Mutating a minibinder against a Thioclava antitoxin domain

The surface covered by this binder was a patch of aromatic and aliphatic side chains, contributed by helices and neighbouring loops, with an arginine and a glutamate alongside. It belonged to an antitoxin Xre/MbcA/ParS-like toxin-binding domain-containing protein from Thioclava. All structures were computer models, and every effect on binding was predicted from them rather than measured.

Target sequence: MRDDRIDLGLVAAKLGTSEEDIAKAAGLDRDALAPSEDAGRASTPRRLHEMLEILDRVVPRFGTPSAAYAWYRAEPLPGFSGSTPMQLVLQGRAAEVIDYIDAVDAGVYS

Starting minibinder, 70 residues: SSLIERLIEAFERLFETGEAARLSEREFKALGRRAADRLARRYGEKSMEYQRFLFYLYAFKKRFLALKAQ

The binder met the target mainly through its third helix. Its Met48 lay against target Phe62 and Trp71, its Gln51 hydrogen bonded to target Arg61, and its Arg52 formed a salt bridge with target Glu75. Further along, binder Phe55 sat among target Arg61, Trp71, Pro78, Tyr100 and Val104, with binder Tyr56 and Tyr58 on either side. Each candidate was made from the best design so far, the incumbent, and compared with it.

Owing to Y56W's counterpart with arginine, Y56R, the modelled complex strengthened. The binder's tyrosine had rested on target Pro78, and the arginine did the same, while a hydrogen bond between the backbone of binder Ala59 and target Tyr100 disappeared. These contacts did not explain the gain, although arginine can cover a proline with its methylenes and leave its charge in water. This candidate became the incumbent.

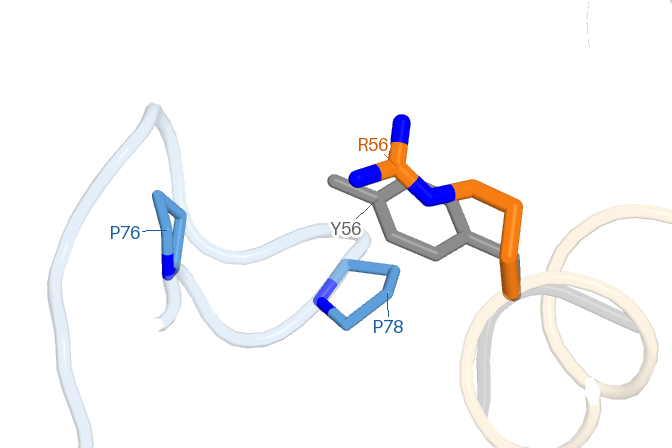
Y56R near target Pro76 and Pro78, with the old side chain in gray, the new one in orange and target residues in blue. The close-ups each come from a single predicted structure, whose polar contacts are dashed; a bond that most other predictions lack is treated as absent in the text.

Relative to the incumbent, Y58A greatly weakened the predicted association with the target. Binder Tyr58 had spread its ring over target Tyr100, Ala103 and Val104, and with alanine the binder could not be placed reliably. A methyl group was presumably too small to cover that hydrophobic stretch.

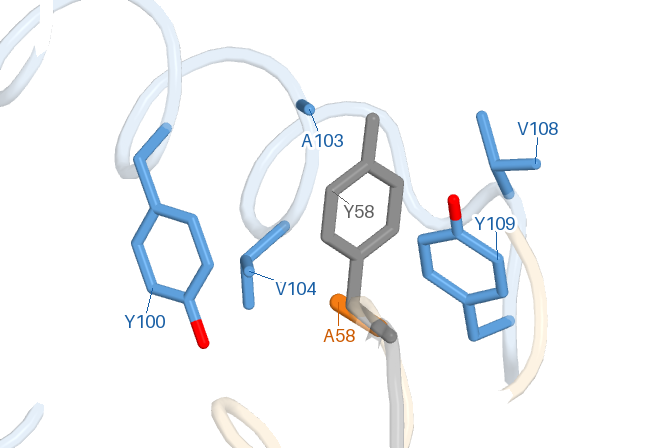
Y58A with target Tyr100, Ala103, Val104, Val108 and Tyr109.

The A59I candidate was predicted to bind far worse than the incumbent. Binder Ala59 had only grazed target Pro78 and Tyr100, and isoleucine left the binding mode uncertain. Light contact need not mean spare room, and a bulky, beta-branched side chain may have held the third helix off the surface.

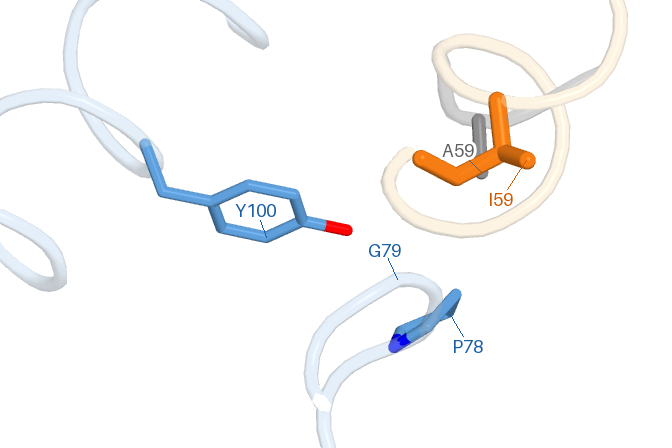
A59I beside target Pro78, Gly79 and Tyr100.

Following Q51D, the target was expected to be bound much less well than by the incumbent. Binder Gln51 had hydrogen bonded to the backbone and side chain of target Arg61 while lying against that residue and Phe62. The variant had no dependable placement. Aspartate can pair with arginine, but it is shorter than glutamine and lacks the amide donor, which probably mattered more than charge.

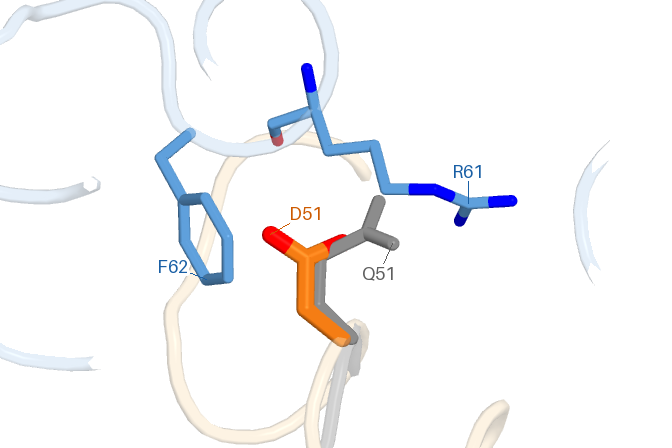
Q51D laid onto the earlier design's pose, with target Arg61 and Phe62.

In predicted binding, the M48A variant was severely impaired. Early in the third helix, binder Met48 had nestled against target Phe62, Trp71 and Glu75, whereas alanine gave no well-defined complex. Methionine's flexible, sulfur-containing chain fits well against aromatic rings, and truncating it likely left them uncovered.

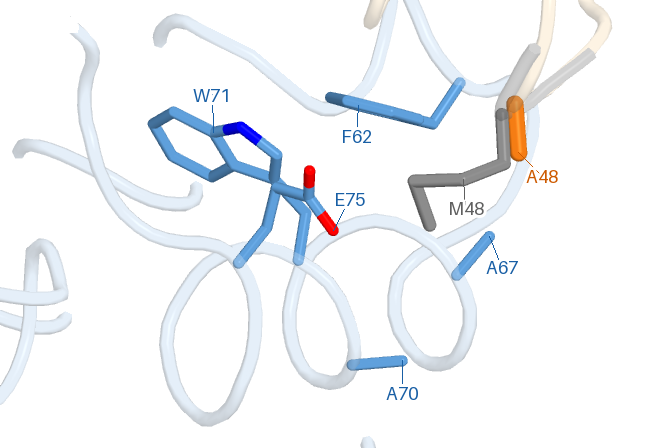
M48A among target Phe62, Ala67, Ala70, Trp71 and Glu75.

With L54H, the computed complex weakened. Binder Leu54, also on the third helix, had just brushed target Arg61 and Val104, and the histidine formed a hydrogen bond to Arg61. That bond may not have repaid the cost of drawing a polar ring out of water next to a hydrophobic surface. Leucine was kept.

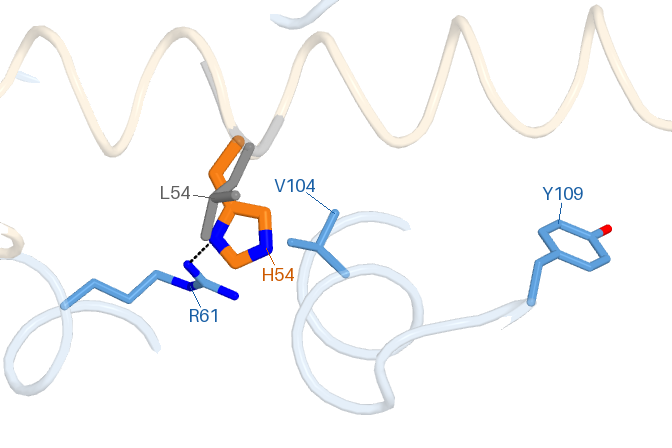
L54H with target Arg61, Val104 and Tyr109.

Compared with the incumbent, Q51M sharply weakened the modelled association. No trustworthy arrangement replaced the one in which binder Gln51 engaged target Arg61 and Phe62. Methionine has about the reach of glutamine but no amide, so this result, like that for aspartate, suggested that the hydrogen bonding mattered.

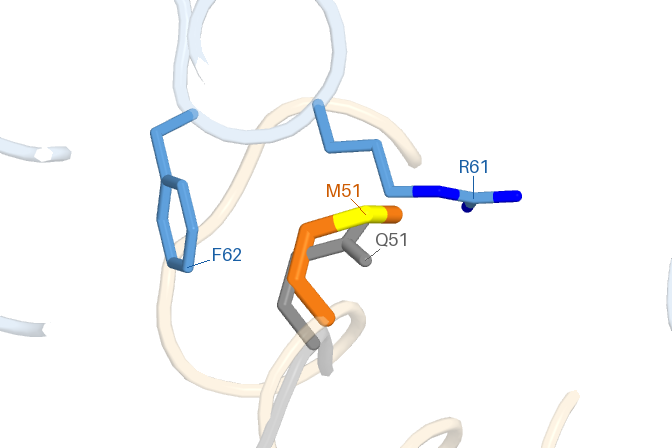
Q51M next to target Arg61 and Phe62.

Y58R was expected to bind much worse than the incumbent. The binder's ring against target Tyr100, Ala103 and Val104 was gone, and the model did not settle on an interface. Since both alanine and the long arginine fared badly, this patch appeared to need a broad, uncharged face.

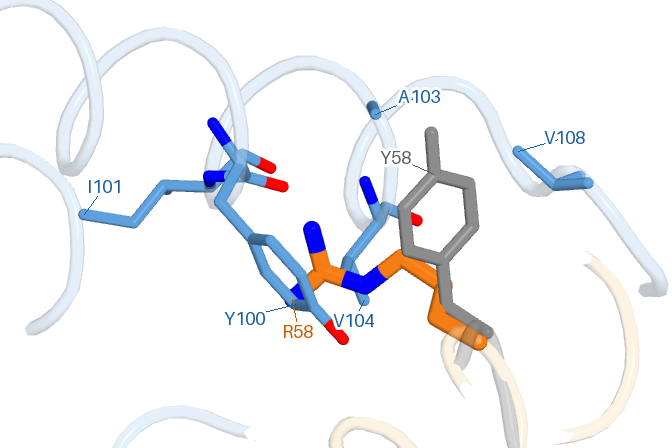
Y58R laid onto the earlier design's pose, with target Tyr100, Ile101, Ala103, Val104 and Val108.

After M48D, the target was predicted to be held far more weakly than by the incumbent. Where binder Met48 had covered target Phe62, Trp71 and Glu75, aspartate yielded no reliable complex. It shared alanine's lack of hydrophobic reach, and its negative charge may also have been unwelcome near the target's glutamate.

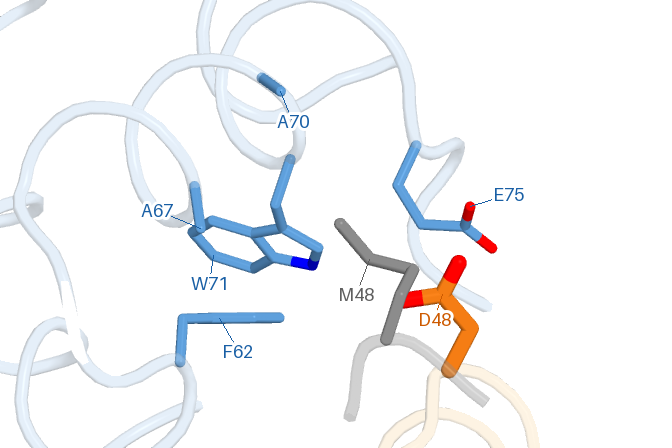
M48D with target Phe62, Ala67, Ala70, Trp71 and Glu75.

As for computed binding, the R56W variant was badly impaired. Binder Arg56 had leaned on target Pro78, but with tryptophan the binder's position became uncertain. Aromatic rings often stack well on proline, yet both tyrosine and tryptophan trailed arginine here, perhaps because a rigid ring adapted less easily to this spot.

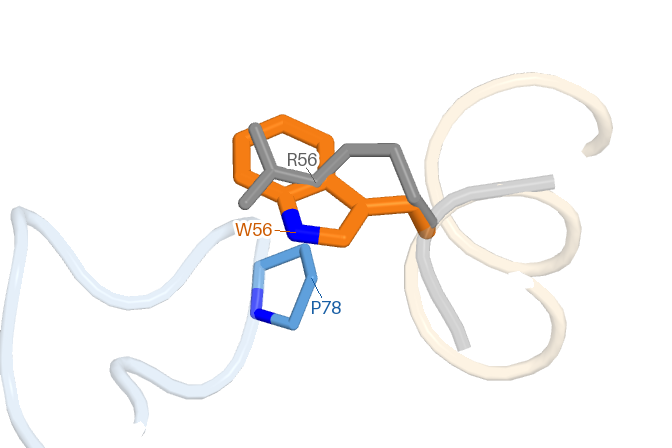
R56W beside target Pro78.

Owing to R63E, the predicted complex grew stronger. This position lay late in the binder's third helix, and neither arginine nor glutamate kept up any contact with the target, so the interface offered no direct explanation. The charge reversal might have eased repulsion within a helix rich in lysine and arginine. R63E joined Y56R in the incumbent.

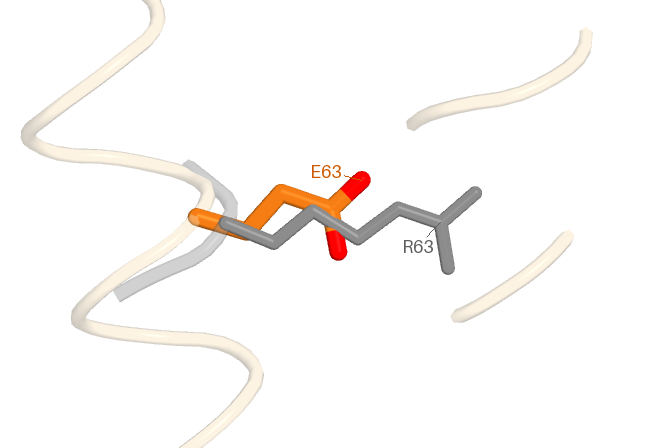
R63E on the binder, with no target residue close enough to be drawn.

Relative to the new incumbent, R56P greatly weakened the expected association. The arginine that had lain on target Pro78 was removed, and no convincing binding geometry emerged. Proline lacks both arginine's reach and a backbone amide hydrogen, so it probably also distorted the binder's main contact helix.

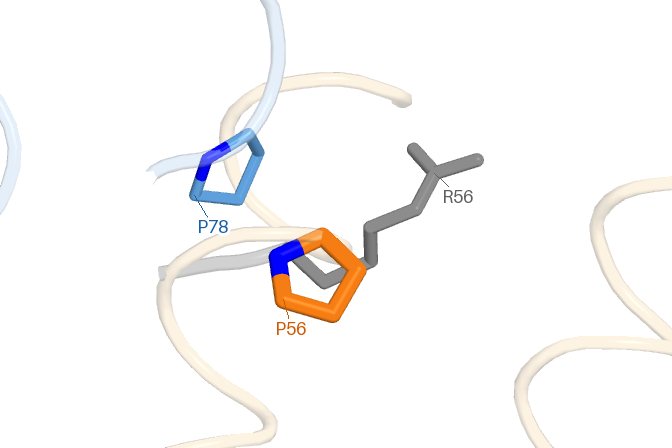
R56P laid onto the earlier design's pose, with target Pro78.

G32A was predicted to bind about as well as the incumbent. Position 32 sat in the binder's second helix and made no lasting contact with the target as either glycine or alanine. The added methyl seemed to be tolerated without benefit, and glycine stayed.

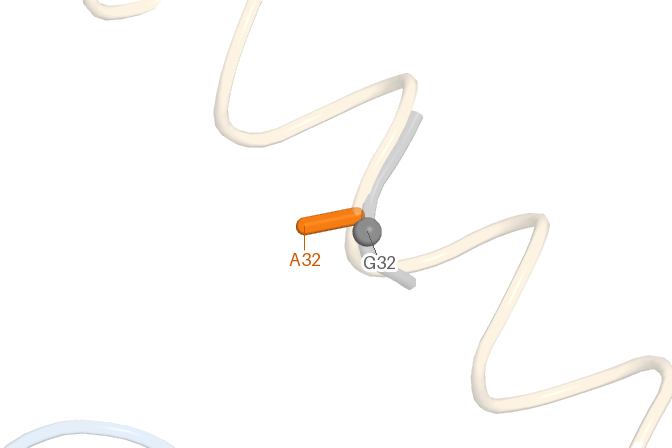
G32A on the binder, with no target residue near enough to show.

Following R56V, the target was expected to be bound far less well than by the incumbent. Valine only skimmed target Pro78, on which arginine had rested. Elsewhere, binder Leu54 shifted from target Tyr109 to Val108, and binder Tyr58 lost its contact with target Val108. Together with the other residues tried at 56, this pointed to a preference for a long, flexible side chain, possibly a charged one.

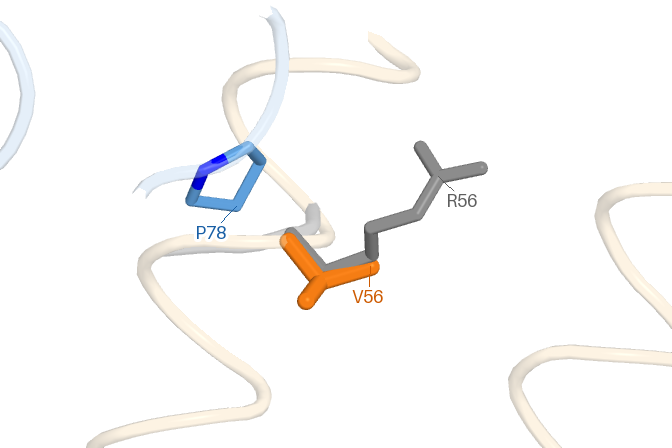
R56V next to target Pro78.

In modelled binding, the Q51M variant, now made on the incumbent carrying R63E, was again heavily impaired. Binder Gln51 had still been hydrogen bonding to target Arg61 and touching Phe62, and methionine once more left the complex poorly defined. The apparent need for the amide held in both backgrounds.

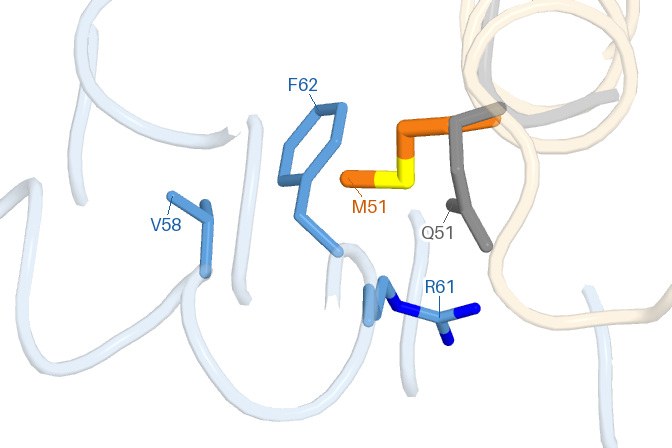
Q51M with target Val58, Arg61 and Phe62.

As a result of G32N, the computed complex weakened greatly. Neither glycine nor asparagine touched the target consistently, so the contacts did not account for the loss. One possibility was that the binder's own fold had room there for a methyl group but little more.

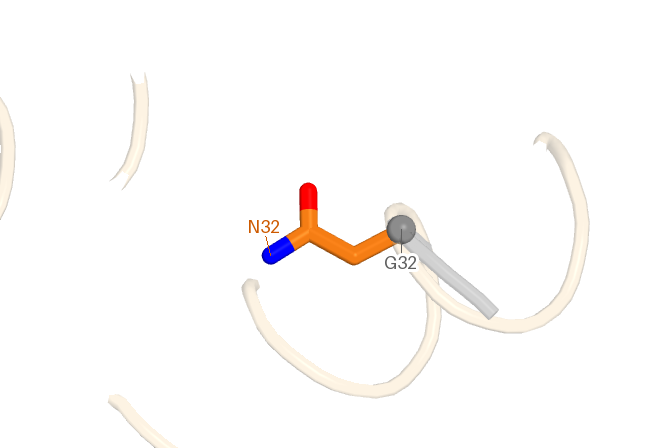
G32N on the binder, with no target residue within drawing range.

Against the incumbent, G32H drastically weakened the predicted association. Binder Gly32 had no persistent partner on the target, yet histidine left the binder without a credible placement. With alanine tolerated and asparagine not, crowding around the second helix seemed the simplest reading.

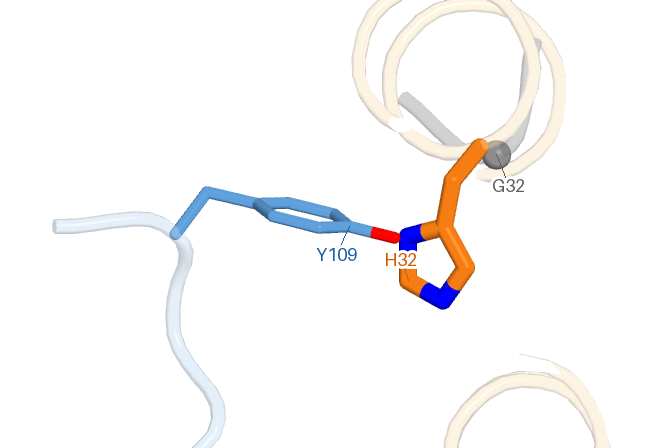
G32H with target Tyr109.

K61Q was expected to bind much the same as the incumbent. Binder Lys61, on the third helix, had hydrogen bonded to the backbone of target Gly107, while glutamine made only glancing contact with target Val108. That peripheral bond was apparently worth little, as is common where water competes. Lysine was retained.

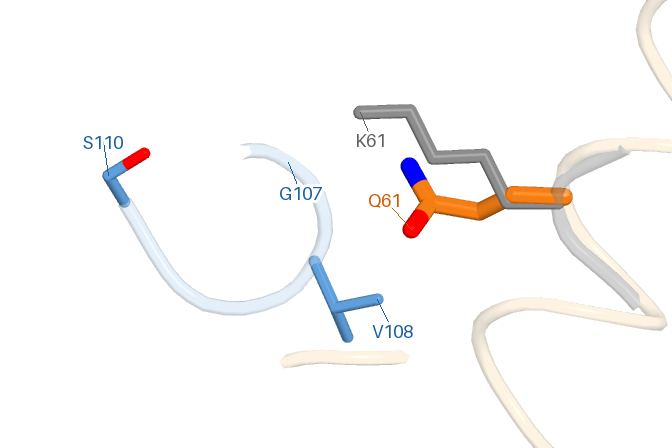
K61Q near target Gly107, Val108 and Ser110.

Following I4V, the target was predicted to be bound better than by the incumbent. The mutation shortened a side chain in the binder's first helix by one carbon, and neither residue made sustained contact with the target. The contacts gave no reason for the gain, though the binder's helices may have fitted together a little differently. The mutation was kept.

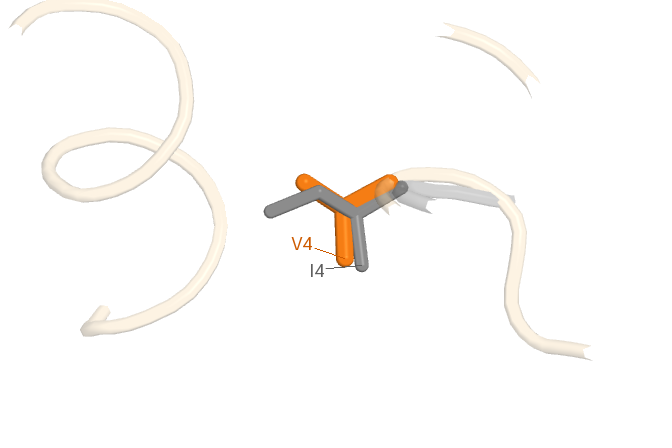
I4V on the binder, with no target residue close enough to appear.

The best design overall carried I4V, Y56R and R63E, and was predicted to bind far better than the starting design, through a confidently modelled interface.

Final sequence: SSLVERLIEAFERLFETGEAARLSEREFKALGRRAADRLARRYGEKSMEYQRFLFRLYAFKKEFLALKAQ

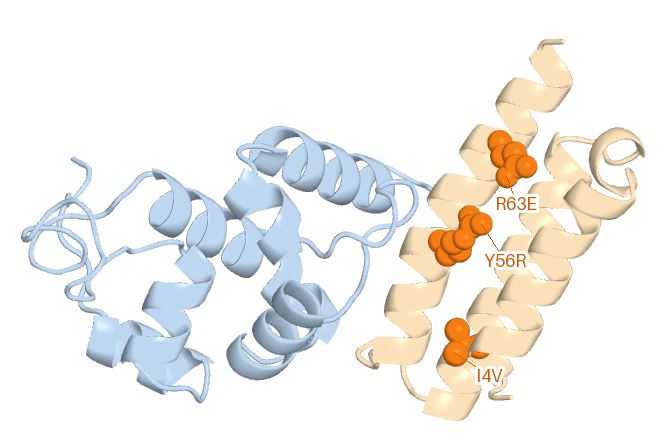
The whole final complex, with the target in pale blue, the binder in pale orange and the side chains changed by I4V, Y56R and R63E as orange spheres.

The predictions favored a binder that kept the centre of its third helix intact. That meant a long hydrophobic methionine at 48 against target Phe62 and Trp71, a glutamine amide at 51 for target Arg61, and an aromatic tyrosine at 58 over target Tyr100, Ala103, Val104 and Val108. At binder position 56, arginine was the best partner tried for target Pro78. Binder Phe55 in the hydrophobic middle, binder Arg52 paired with target Glu75, and binder Lys46 bonded to the backbone of target Pro60 also carried the final interface, although no mutation tested them.

The predictions also favored small residues at binder positions 32 and 59 and, away from the interface, valine at 4 and glutamate at 63. They argued against truncating or charging 48 and 58, removing the amide at 51, putting histidine at 54, using an aromatic ring, valine or proline at 56, enlarging 59 to isoleucine, or going beyond alanine at 32.